Client: Which surface of the target does the binder cover?

Consultant: The target is a metallophosphoesterase from Rhodobacterales, possibly a single domain of it. The 79-residue minibinder covers its N-terminal strand, a neighbouring helical face with greasy and positively charged side chains, and a loop farther along the chain. Every structure and binding outcome here is computed, and nothing is measured.

Client: The target sequence is: MLKNLADRVGSDDDLWIIGDFAFGRKAKDVPFLTEVFNRLPGARKHLITGNHDFQPTLGLGWDTVSPFIELRDGPQNQLNTLCHYPMITWNHARRGALQFFGHVHDNWKGSSNSVNVGVDVWDFMPVRYDDIATRAASLPMNAHWNDVEPT

The starting binder, our first parent sequence, is: DDDDDVDRNISLELKDGIMTLTIRGRVYTVRIPDNYVAKLEKIFSDDEDNEDVYMLTIYEQDDNGKLRLVFVLLIYVIN

Here is the predicted structure of the unmutated complex.
């Protein structure tokens, strides 16, 4: 079983984990959660909460716990949005900012500016911003984009 | 003993911009930038549950040799 703890565009050794951190029995196993958490690299550890992140996971020593965050990445230093869920619109969406999400596994690869970063759609291998942007360019715009971000 | 079994159950190779991860005979390959550095380590072992947990860590190395964390993957191997 492969589980993605994807690092997102961070700087200075920050580790951003798009939940779910653990599943099933492991999600309630405090010794296991603590051991894994302490082994994670990065000077600061941040959780973007998913629907399987229960109290034992939330209670680990995260530097931040948040439903979503905005991070700078890309060649124009865009302010992109990371969330466990796909979003219809987000801050700076009309300014070229991308939205990165998980949750939906391999059911949807995303759109031209909101991209699934889960291992299920990347053959269980890591991806960079450039890889994500390249795939986004090949994907259609969200059918509701003109409704939520009118010109 | 156990190390030999673990090595045969999971391995990581980085060659010519291709990262190859082999898990119990399944092979996963992806092209990665030449300046990426990858490592694989076992971080948890539960003999009673027959489950091992590995961590794949990938760094980007800049022109000055400084490493920046790019990706972390937890791999659960049920034996």
């Amino acid at each position: 079983m492969l589980k993605n703890l994807a690092d997102r565009v961070g700087s200075d050794d920050d580790l951003w984990i798009i939940g779910d951190f653990a599943f099933g029995r492991k999600a309630k196993d405090v010794p296991f959660l603590t051991e894994v958490f302490n082994r994670l690299p990065g000077a600061r550890k941040h959780l973007i909460t998913g629907n399987h992140d229960f109290q034992p996971t939330l209670g680990l020593g995260w530097d931040t716990v948040s439903p979503f965050i905005e991070l700078r990445d890309g060649p124009q230093n865009q302010l992109n949005t990371l969330c466990h869920y796909p979003m219809i619109t987000w801050n700076h969406a009309r300014r070229g900012a991308l939205q990165f999400f998980g949750h939906v596994h391999d059911n949807w690869k995303g759109s031209s500016n909101s991209v699934n970063v889960g291992v299920d759609v990347w053959d269980f291998m890591p991806v960079r911003y450039d890889d994500i942007a390249t795939r986004a360019a090949s994907l259609p715009m969200n059918a509701h984009w003109n409704d939520v971000e009118p010109t | 003993d156990d190390d030999d079994d673990v090595d045969r159950n999971i391995s990581l190779e980085l060659k010519d911009g291709i990262m190859t991860l082999t898990i119990r005979g399944r092979v996963y390959t992806v092209r990665i930038p030449d300046n990426y550095v990858a490592k694989l380590e076992k971080i948890f072992s539960d003999d009673e549950d027959n489950e091992d947990v590995y961590m794949l860590t990938i760094y980007e190395q800049d022109d000055n040799g400084k490493l920046r964390l790019v990706f972390v993957l937890l791999i659960y191997v049920i034996n």

What do the binder swaps Asp49→Asn and Ile58→Gln do?

Consultant: Computed binding stays about level, so the parent sequence stands. Loop residue 49 gives up its salt bridge to target Arg25, while Gln58, in strand 5, rests on target Pro126 as isoleucine does. Neither that charge nor that branched side chain seems essential.

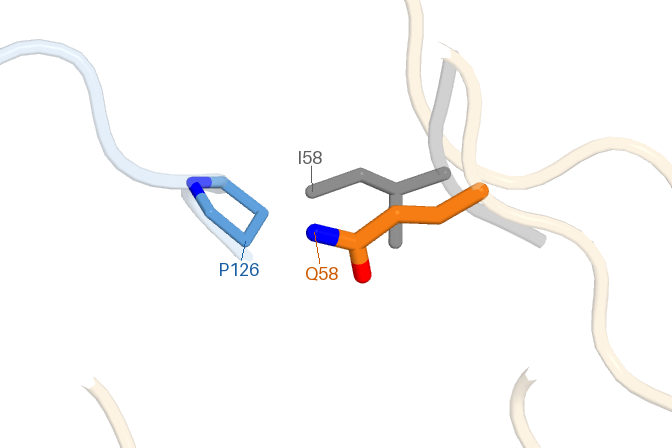
Ile58→Gln beside target Pro126, with the old side chain gray, the new one orange and target residues blue. These views use one predicted model apiece and draw its polar contacts as dashes; a bond that most other predictions lack is treated as absent in the text.

Client: What about Glu41→Asp with Ile43→Ser?

Consultant: This variant is predicted to weaken binding and is dropped. In the parent's strand 4, Glu41 pairs with target Arg39, and Ile43 lies against target Val36 and Arg39. The variant has no reliable placement, perhaps because serine removes hydrophobic cover from the helix, though the shorter acid could contribute.

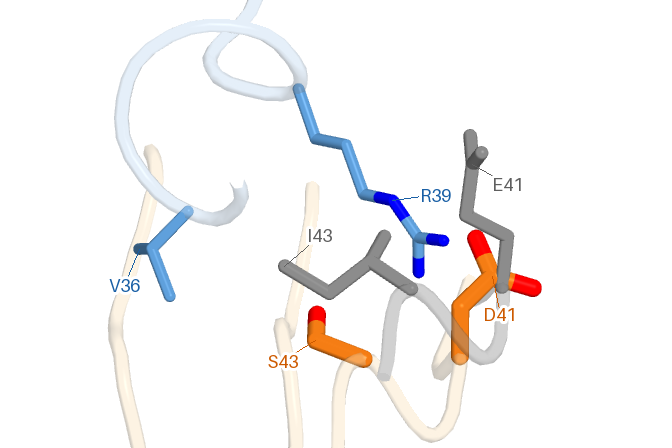
Ile43→Ser and Glu41→Asp with target Val36 and Arg39.

Client: And Val53→Ile with Leu74→Asn?

Consultant: Computed binding goes down, and the parent sequence stays. Val53, in strand 5, only grazes target Phe32, whereas Leu74, in strand 6, sits on target Leu5 and Val36. The variant's position is uncertain, but a polar amide plausibly suits that greasy patch poorly.

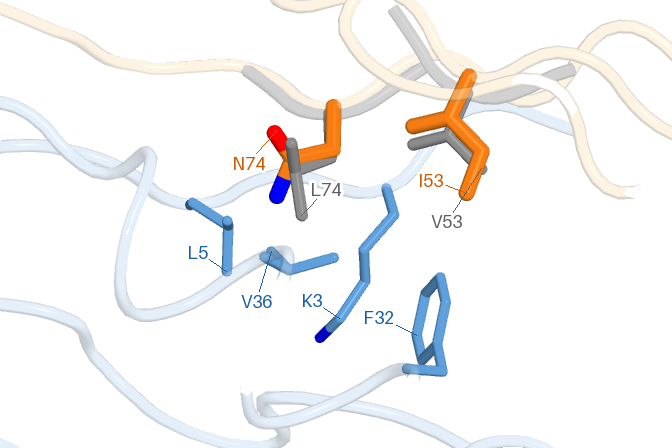
Leu74→Asn and Val53→Ile, overlaid on the parent's pose, with target Lys3, Leu5, Phe32 and Val36.

Client: How does Glu60→Lys with Tyr76→Leu fare?

Consultant: Weaker binding is predicted, so neither swap is kept. Glu60, in strand 5, has no stable partner here, but Tyr76, in strand 6, lies against target Lys3, Lys26 and Phe32. No dependable complex emerges. Leucine may fail to replace the broad ring, although the charge reversal could also matter.

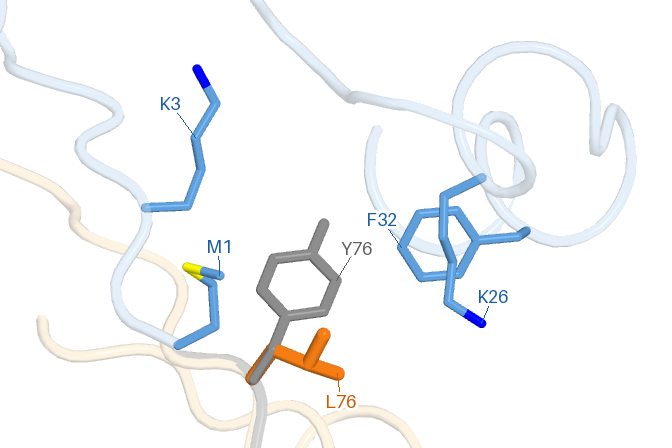
Tyr76→Leu, overlaid on the parent's pose, with target Met1, Lys3, Lys26 and Phe32.

Client: What happens with Phe44→Trp and Thr57→Val?

Consultant: They are predicted to strengthen binding, and both enter the parent sequence. In strand 4, Trp44 keeps phenylalanine's contacts with target Phe32 and Glu35 and also reaches Pro31. In strand 5, Val57 settles against target Pro41, which threonine only brushes, while binder Met55 leaves it. Either the larger ring or the methyl replacing a hydroxyl could improve nonpolar packing.

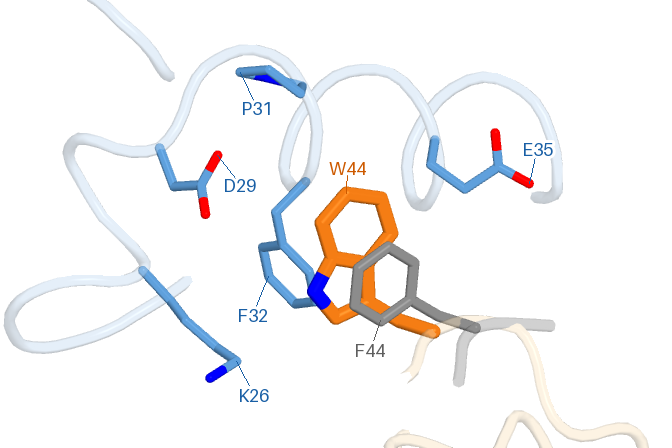
Phe44→Trp with target Pro31, Phe32 and Glu35.

Client: And Ile32→Val with Phe71→Ser?

Consultant: Computed binding goes up, making this variant the parent sequence. Phe71, in strand 6, covers target Val119, Met125 and Pro126, and serine retains only Pro126. However, the binder's loop residue 32 now meets Pro126, as do its Met19 and Tyr36, and its Leu21 reaches target Phe124. Binder Val57 slips off Pro41. Removing bulk may let the sheet sit closer to the target loop, though neither swap is isolated.

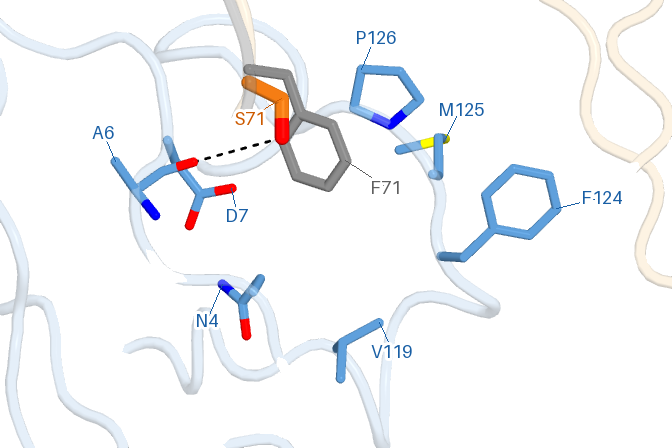
Phe71→Ser with target Val119, Phe124, Met125 and Pro126.

Client: What of Arg68→Lys with Val70→Asn?

Consultant: The pair is predicted to weaken binding and is set aside. Both sit in strand 6. Lys68 preserves the salt bridge to target Asp12, but Asn70 loses valine's backbone hydrogen bond to target Arg8 and its packing on Arg128. Binder Glu60 also parts from Arg128. New contacts nearby, including a backbone bond from binder Leu69 to Arg8, apparently do not compensate.

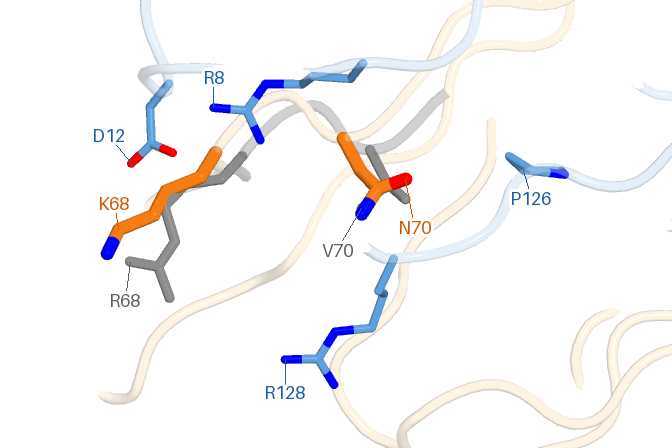
Val70→Asn and Arg68→Lys with target Arg8, Asp12, Pro126 and Arg128.

Client: Suppose we combine Val30→Ala, Arg31→Lys and Ile58→Val?

Consultant: Predicted binding hardly moves, and the parent sequence is retained. In strand 3, Ala30 still touches target Phe124 and Met125, and residue 31 has no lasting contact either way. Val58 stays on target Pro126, so smaller side chains seem sufficient here.

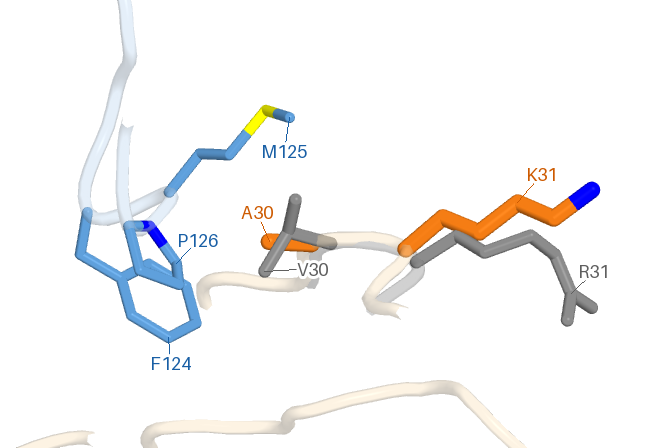
Val30→Ala and Arg31→Lys near target Phe124, Met125 and Pro126.

Client: And Glu51→Lys with Val72→Lys?

Consultant: Computed binding falls sharply, and the variant is discarded. Glu51, in strand 5, pairs with target Lys26. Val72, in strand 6, makes backbone hydrogen bonds with target Leu5 and Ala6 and packs against Leu5 and Pro41. The variant cannot be placed with confidence. One lysine probably faces a like charge, while the other brings charge into a hydrophobic site.

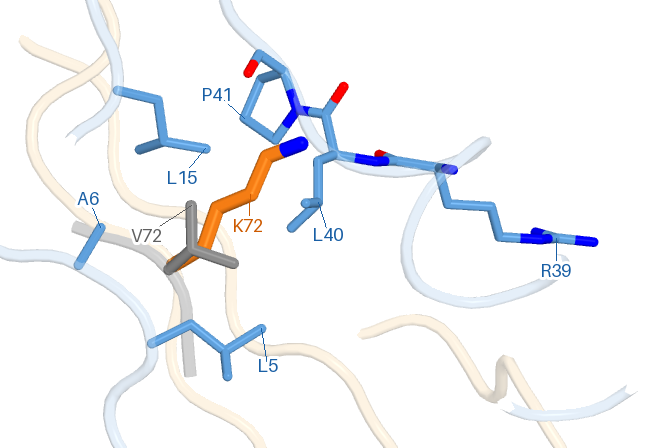
Val72→Lys, overlaid on the parent's pose, with target Leu5, Ala6 and Pro41.

Client: What comes of Tyr28→Phe, Glu60→Trp and Arg68→Met?

Consultant: Together they are predicted to weaken binding, so none is carried forward. Phe28, in strand 3, stays on target Phe124. Trp60 forfeits salt bridges to target Arg8 and Arg128, and Met68 forfeits the pairing with target Asp12. Neither finds a new partner, and packing along the target loop thins. The lost charge pairs are a plausible cause.

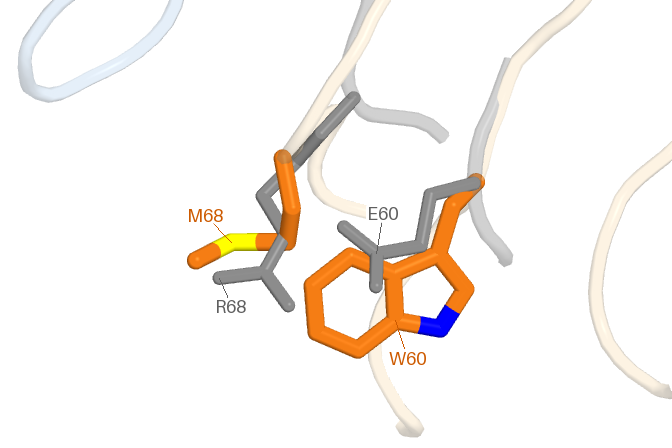
Arg68→Met and Glu60→Trp, with the old binder overlaid on the new pose and no target residue near enough to draw.

Client: How about Val30→Gln with Val57→Ile?

Consultant: There is little change in computed binding, and the parent sequence holds. Gln30 keeps contact with target Phe124 and Met125, suggesting room for a polar group. Ile57 reaches target Pro41 better than valine, while binder Val32 loses target Pro126.

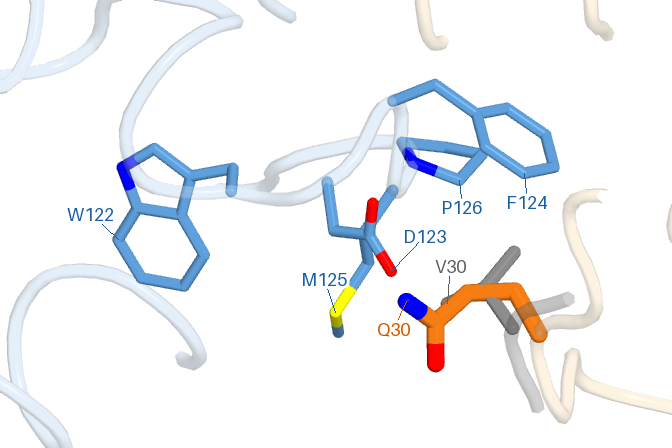
Val30→Gln with target Phe124 and Met125.

Client: And Asp3→Val with Glu41→Asp?

Consultant: Computed binding is essentially unchanged, and neither is adopted. Residue 3, in the binder's helix, makes no steady contact. Asp41 loses the salt bridge to target Arg39 at little apparent cost. That points to Ile43→Ser as the earlier problem, although the parent sequence has since changed.

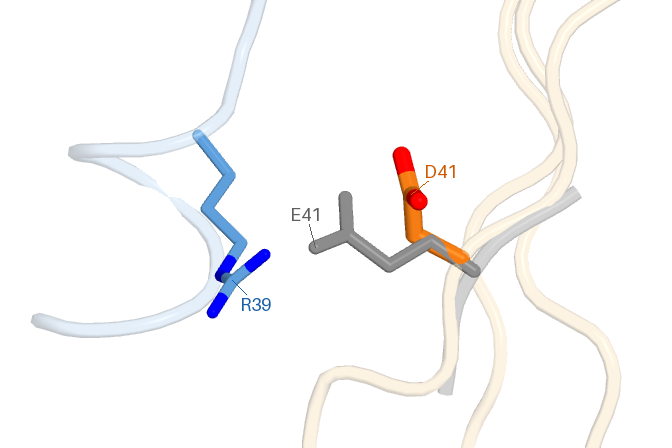
Glu41→Asp with target Arg39.

Client: What do Val53→Gln and Leu74→Ala do?

Consultant: They are predicted to weaken binding greatly and are rejected. In the parent, Val53 now packs against target Phe32, while Leu74 covers target Leu5 and Val36 and pairs its backbone with Lys3. No trustworthy arrangement appears for the variant. Alanine probably underfills that patch, and glutamine adds polarity beside it.

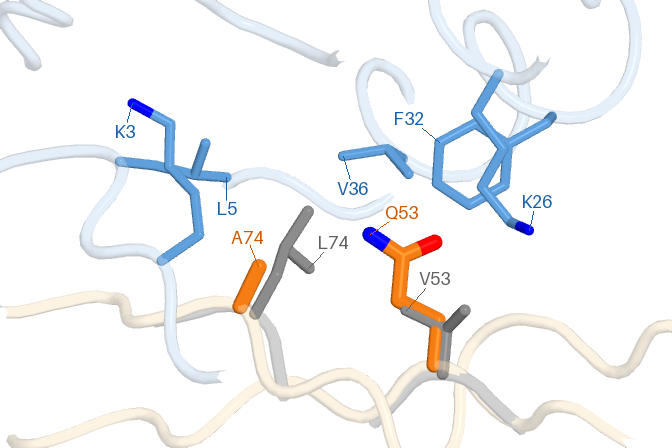
Leu74→Ala and Val53→Gln, overlaid on the parent's pose, with target Lys3, Leu5, Phe32 and Val36.

Client: And Leu12→Val, Tyr28→Arg and Ile58→Val?

Consultant: Computed binding rises, and all three join the parent sequence. Arg28 keeps tyrosine's packing on target Phe124 and adds a salt bridge to Asp123. Val58 remains on target Pro126, and residue 12, in strand 1, has no regular target contact. Arginine is the likeliest contributor, with a long stem for the ring and a charged tip for the acid, but it is not tried alone.

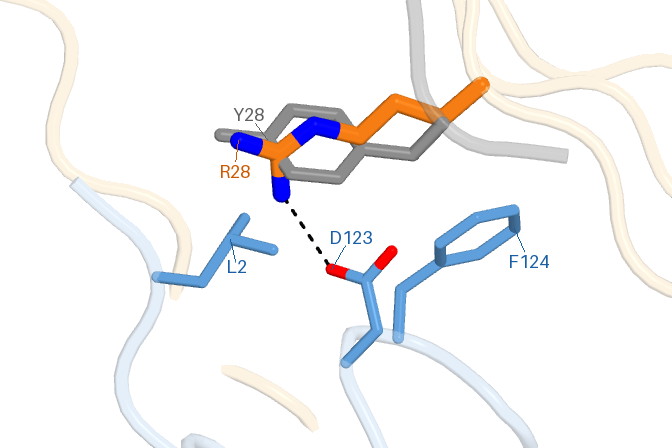
Tyr28→Arg with target Asp123 and Phe124.

Client: What about Val30→Ala, Asp63→Ala and Ile78→Lys?

Consultant: Predicted binding is much the same, leaving the parent sequence in place. Ala30 keeps target Met125 but loses Phe124, and neighbouring contacts shuffle. Residues 63, in a loop, and 78, in strand 6, do not engage the target, which may explain their tolerance.

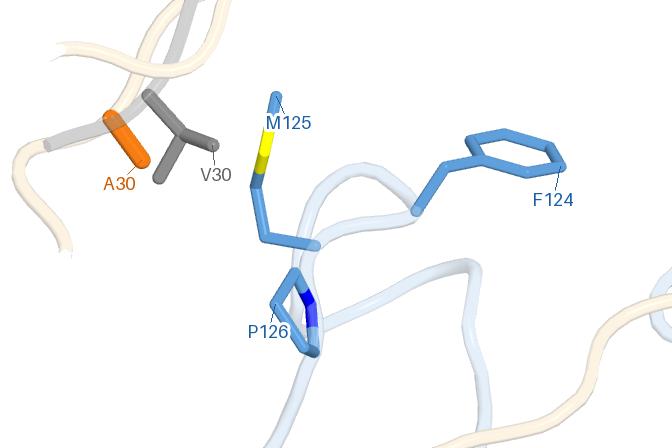
Val30→Ala with target Phe124, Met125 and Pro126.

Client: And Ile23→Val with Arg31→Lys?

Consultant: Computed binding holds steady, and neither is kept. Ile23, in strand 2, touches target Leu2 in the starting design, but in this parent neither swapped position has a persistent contact to lose.

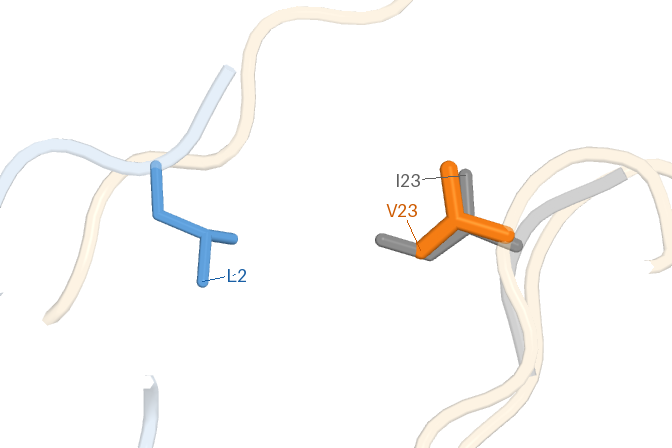
Ile23→Val near target Leu2.

Client: What if Arg31→Lys comes with Asp3→Val?

Consultant: No real shift in binding is predicted, so the parent sequence continues. Neither position holds the target before or after. Binder Asp46 gains contact with target Lys26, without evident benefit.

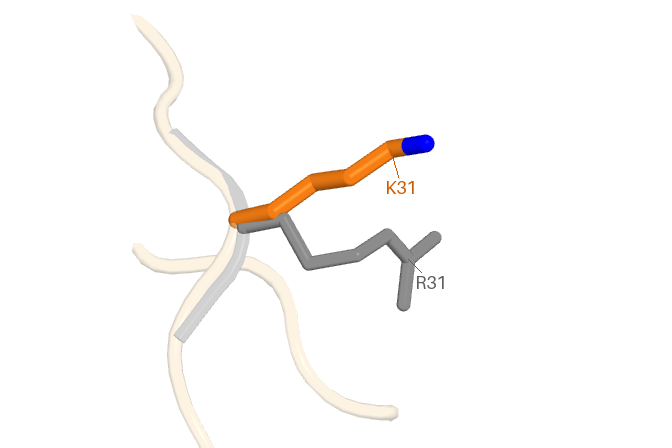
Arg31→Lys, with no target residue close enough to draw.

Client: How does Val53→Gln with Ile75→Lys fare?

Consultant: Computed binding drops steeply, and the variant is abandoned. The parent's Val53 rests on target Phe32, and its Ile75, in strand 6, on target Leu2. The variant's placement is unresolved, plausibly because polar groups replace these greasy contacts. Both variants with Gln53 fare very poorly, but each carries another suspect swap.

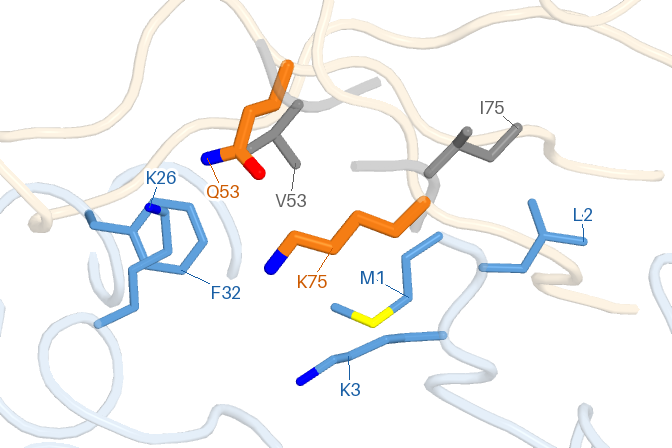
Ile75→Lys and Val53→Gln, overlaid on the parent's pose, with target Leu2 and Phe32.

Client: And Val30→Ala with Met55→Lys?

Consultant: This pair is predicted to weaken binding and is not retained. Met55, in strand 5, packs against target Arg39 and Leu40, while lysine instead hydrogen-bonds to the Arg39 backbone. Ala30 again loses target Phe124, but is tolerated in other variants. Lysine is therefore the likelier cause, giving up nonpolar packing and putting positive charge near an arginine.

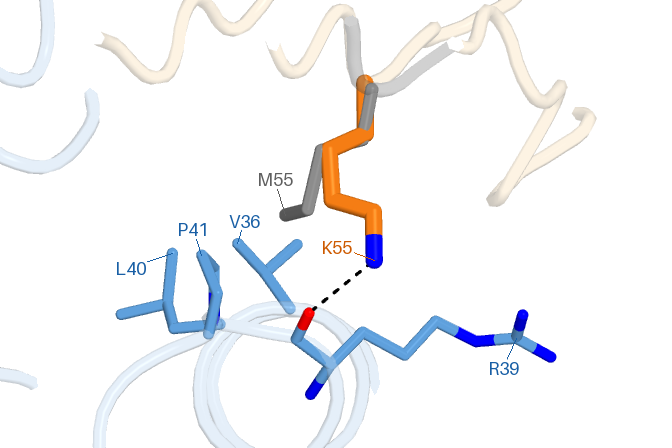
Met55→Lys with target Arg39 and Leu40.

Client: Which design comes out best overall?

Consultant: The one carrying Leu12→Val, Tyr28→Arg, Ile32→Val, Phe44→Trp, Thr57→Val, Ile58→Val and Phe71→Ser. It is predicted to bind far better than the start, with a confidently modelled interface.

Its sequence is: DDDDDVDRNISVELKDGIMTLTIRGRVRTVRVPDNYVAKLEKIWSDDEDNEDVYMLVVYEQDDNGKLRLVSVLLIYVIN

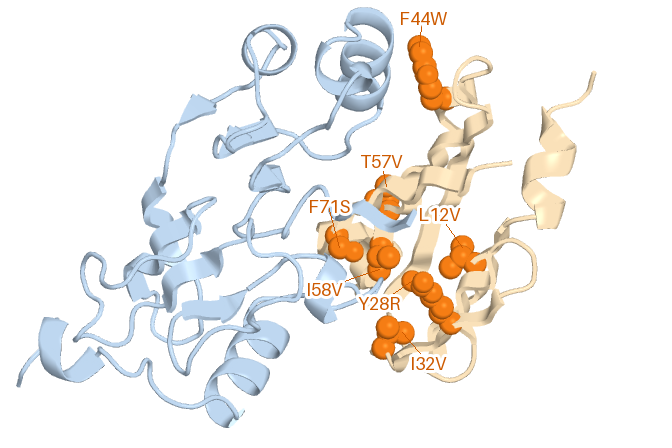
The final complex, with the target pale blue, the binder pale orange and side chains that differ from the start as orange spheres.

Client: So what does this target want from a binder?

Consultant: The predictions favor a strand that pairs with the target's N-terminal backbone and carries hydrophobic side chains: binder Val72 on target Leu15 and Pro41, Leu74 on Leu5 and Val36, Ile75 on Leu2, and aromatic Tyr76 on Phe32. Binder Ile43, Trp44, Val53, Met55 and Val57 extend that nonpolar cover over the helical face.

At the target loop around Pro126, they favor compact residues at binder positions 32 and 71, and an arginine at 28 reaching target Asp123. Around the rim, binder acids at 51 and 60 complement target Lys26 and Arg128, while those at 41 and 49 look more dispensable, and position 30 is permissive.

Since the swaps come in groups, individual roles remain inferences. Still, the predictions argue against shrinking Ile43, Leu74 or Tyr76, reversing the rim's charges, or placing polar or charged side chains at binder positions 53, 55, 70, 72, 74 and 75.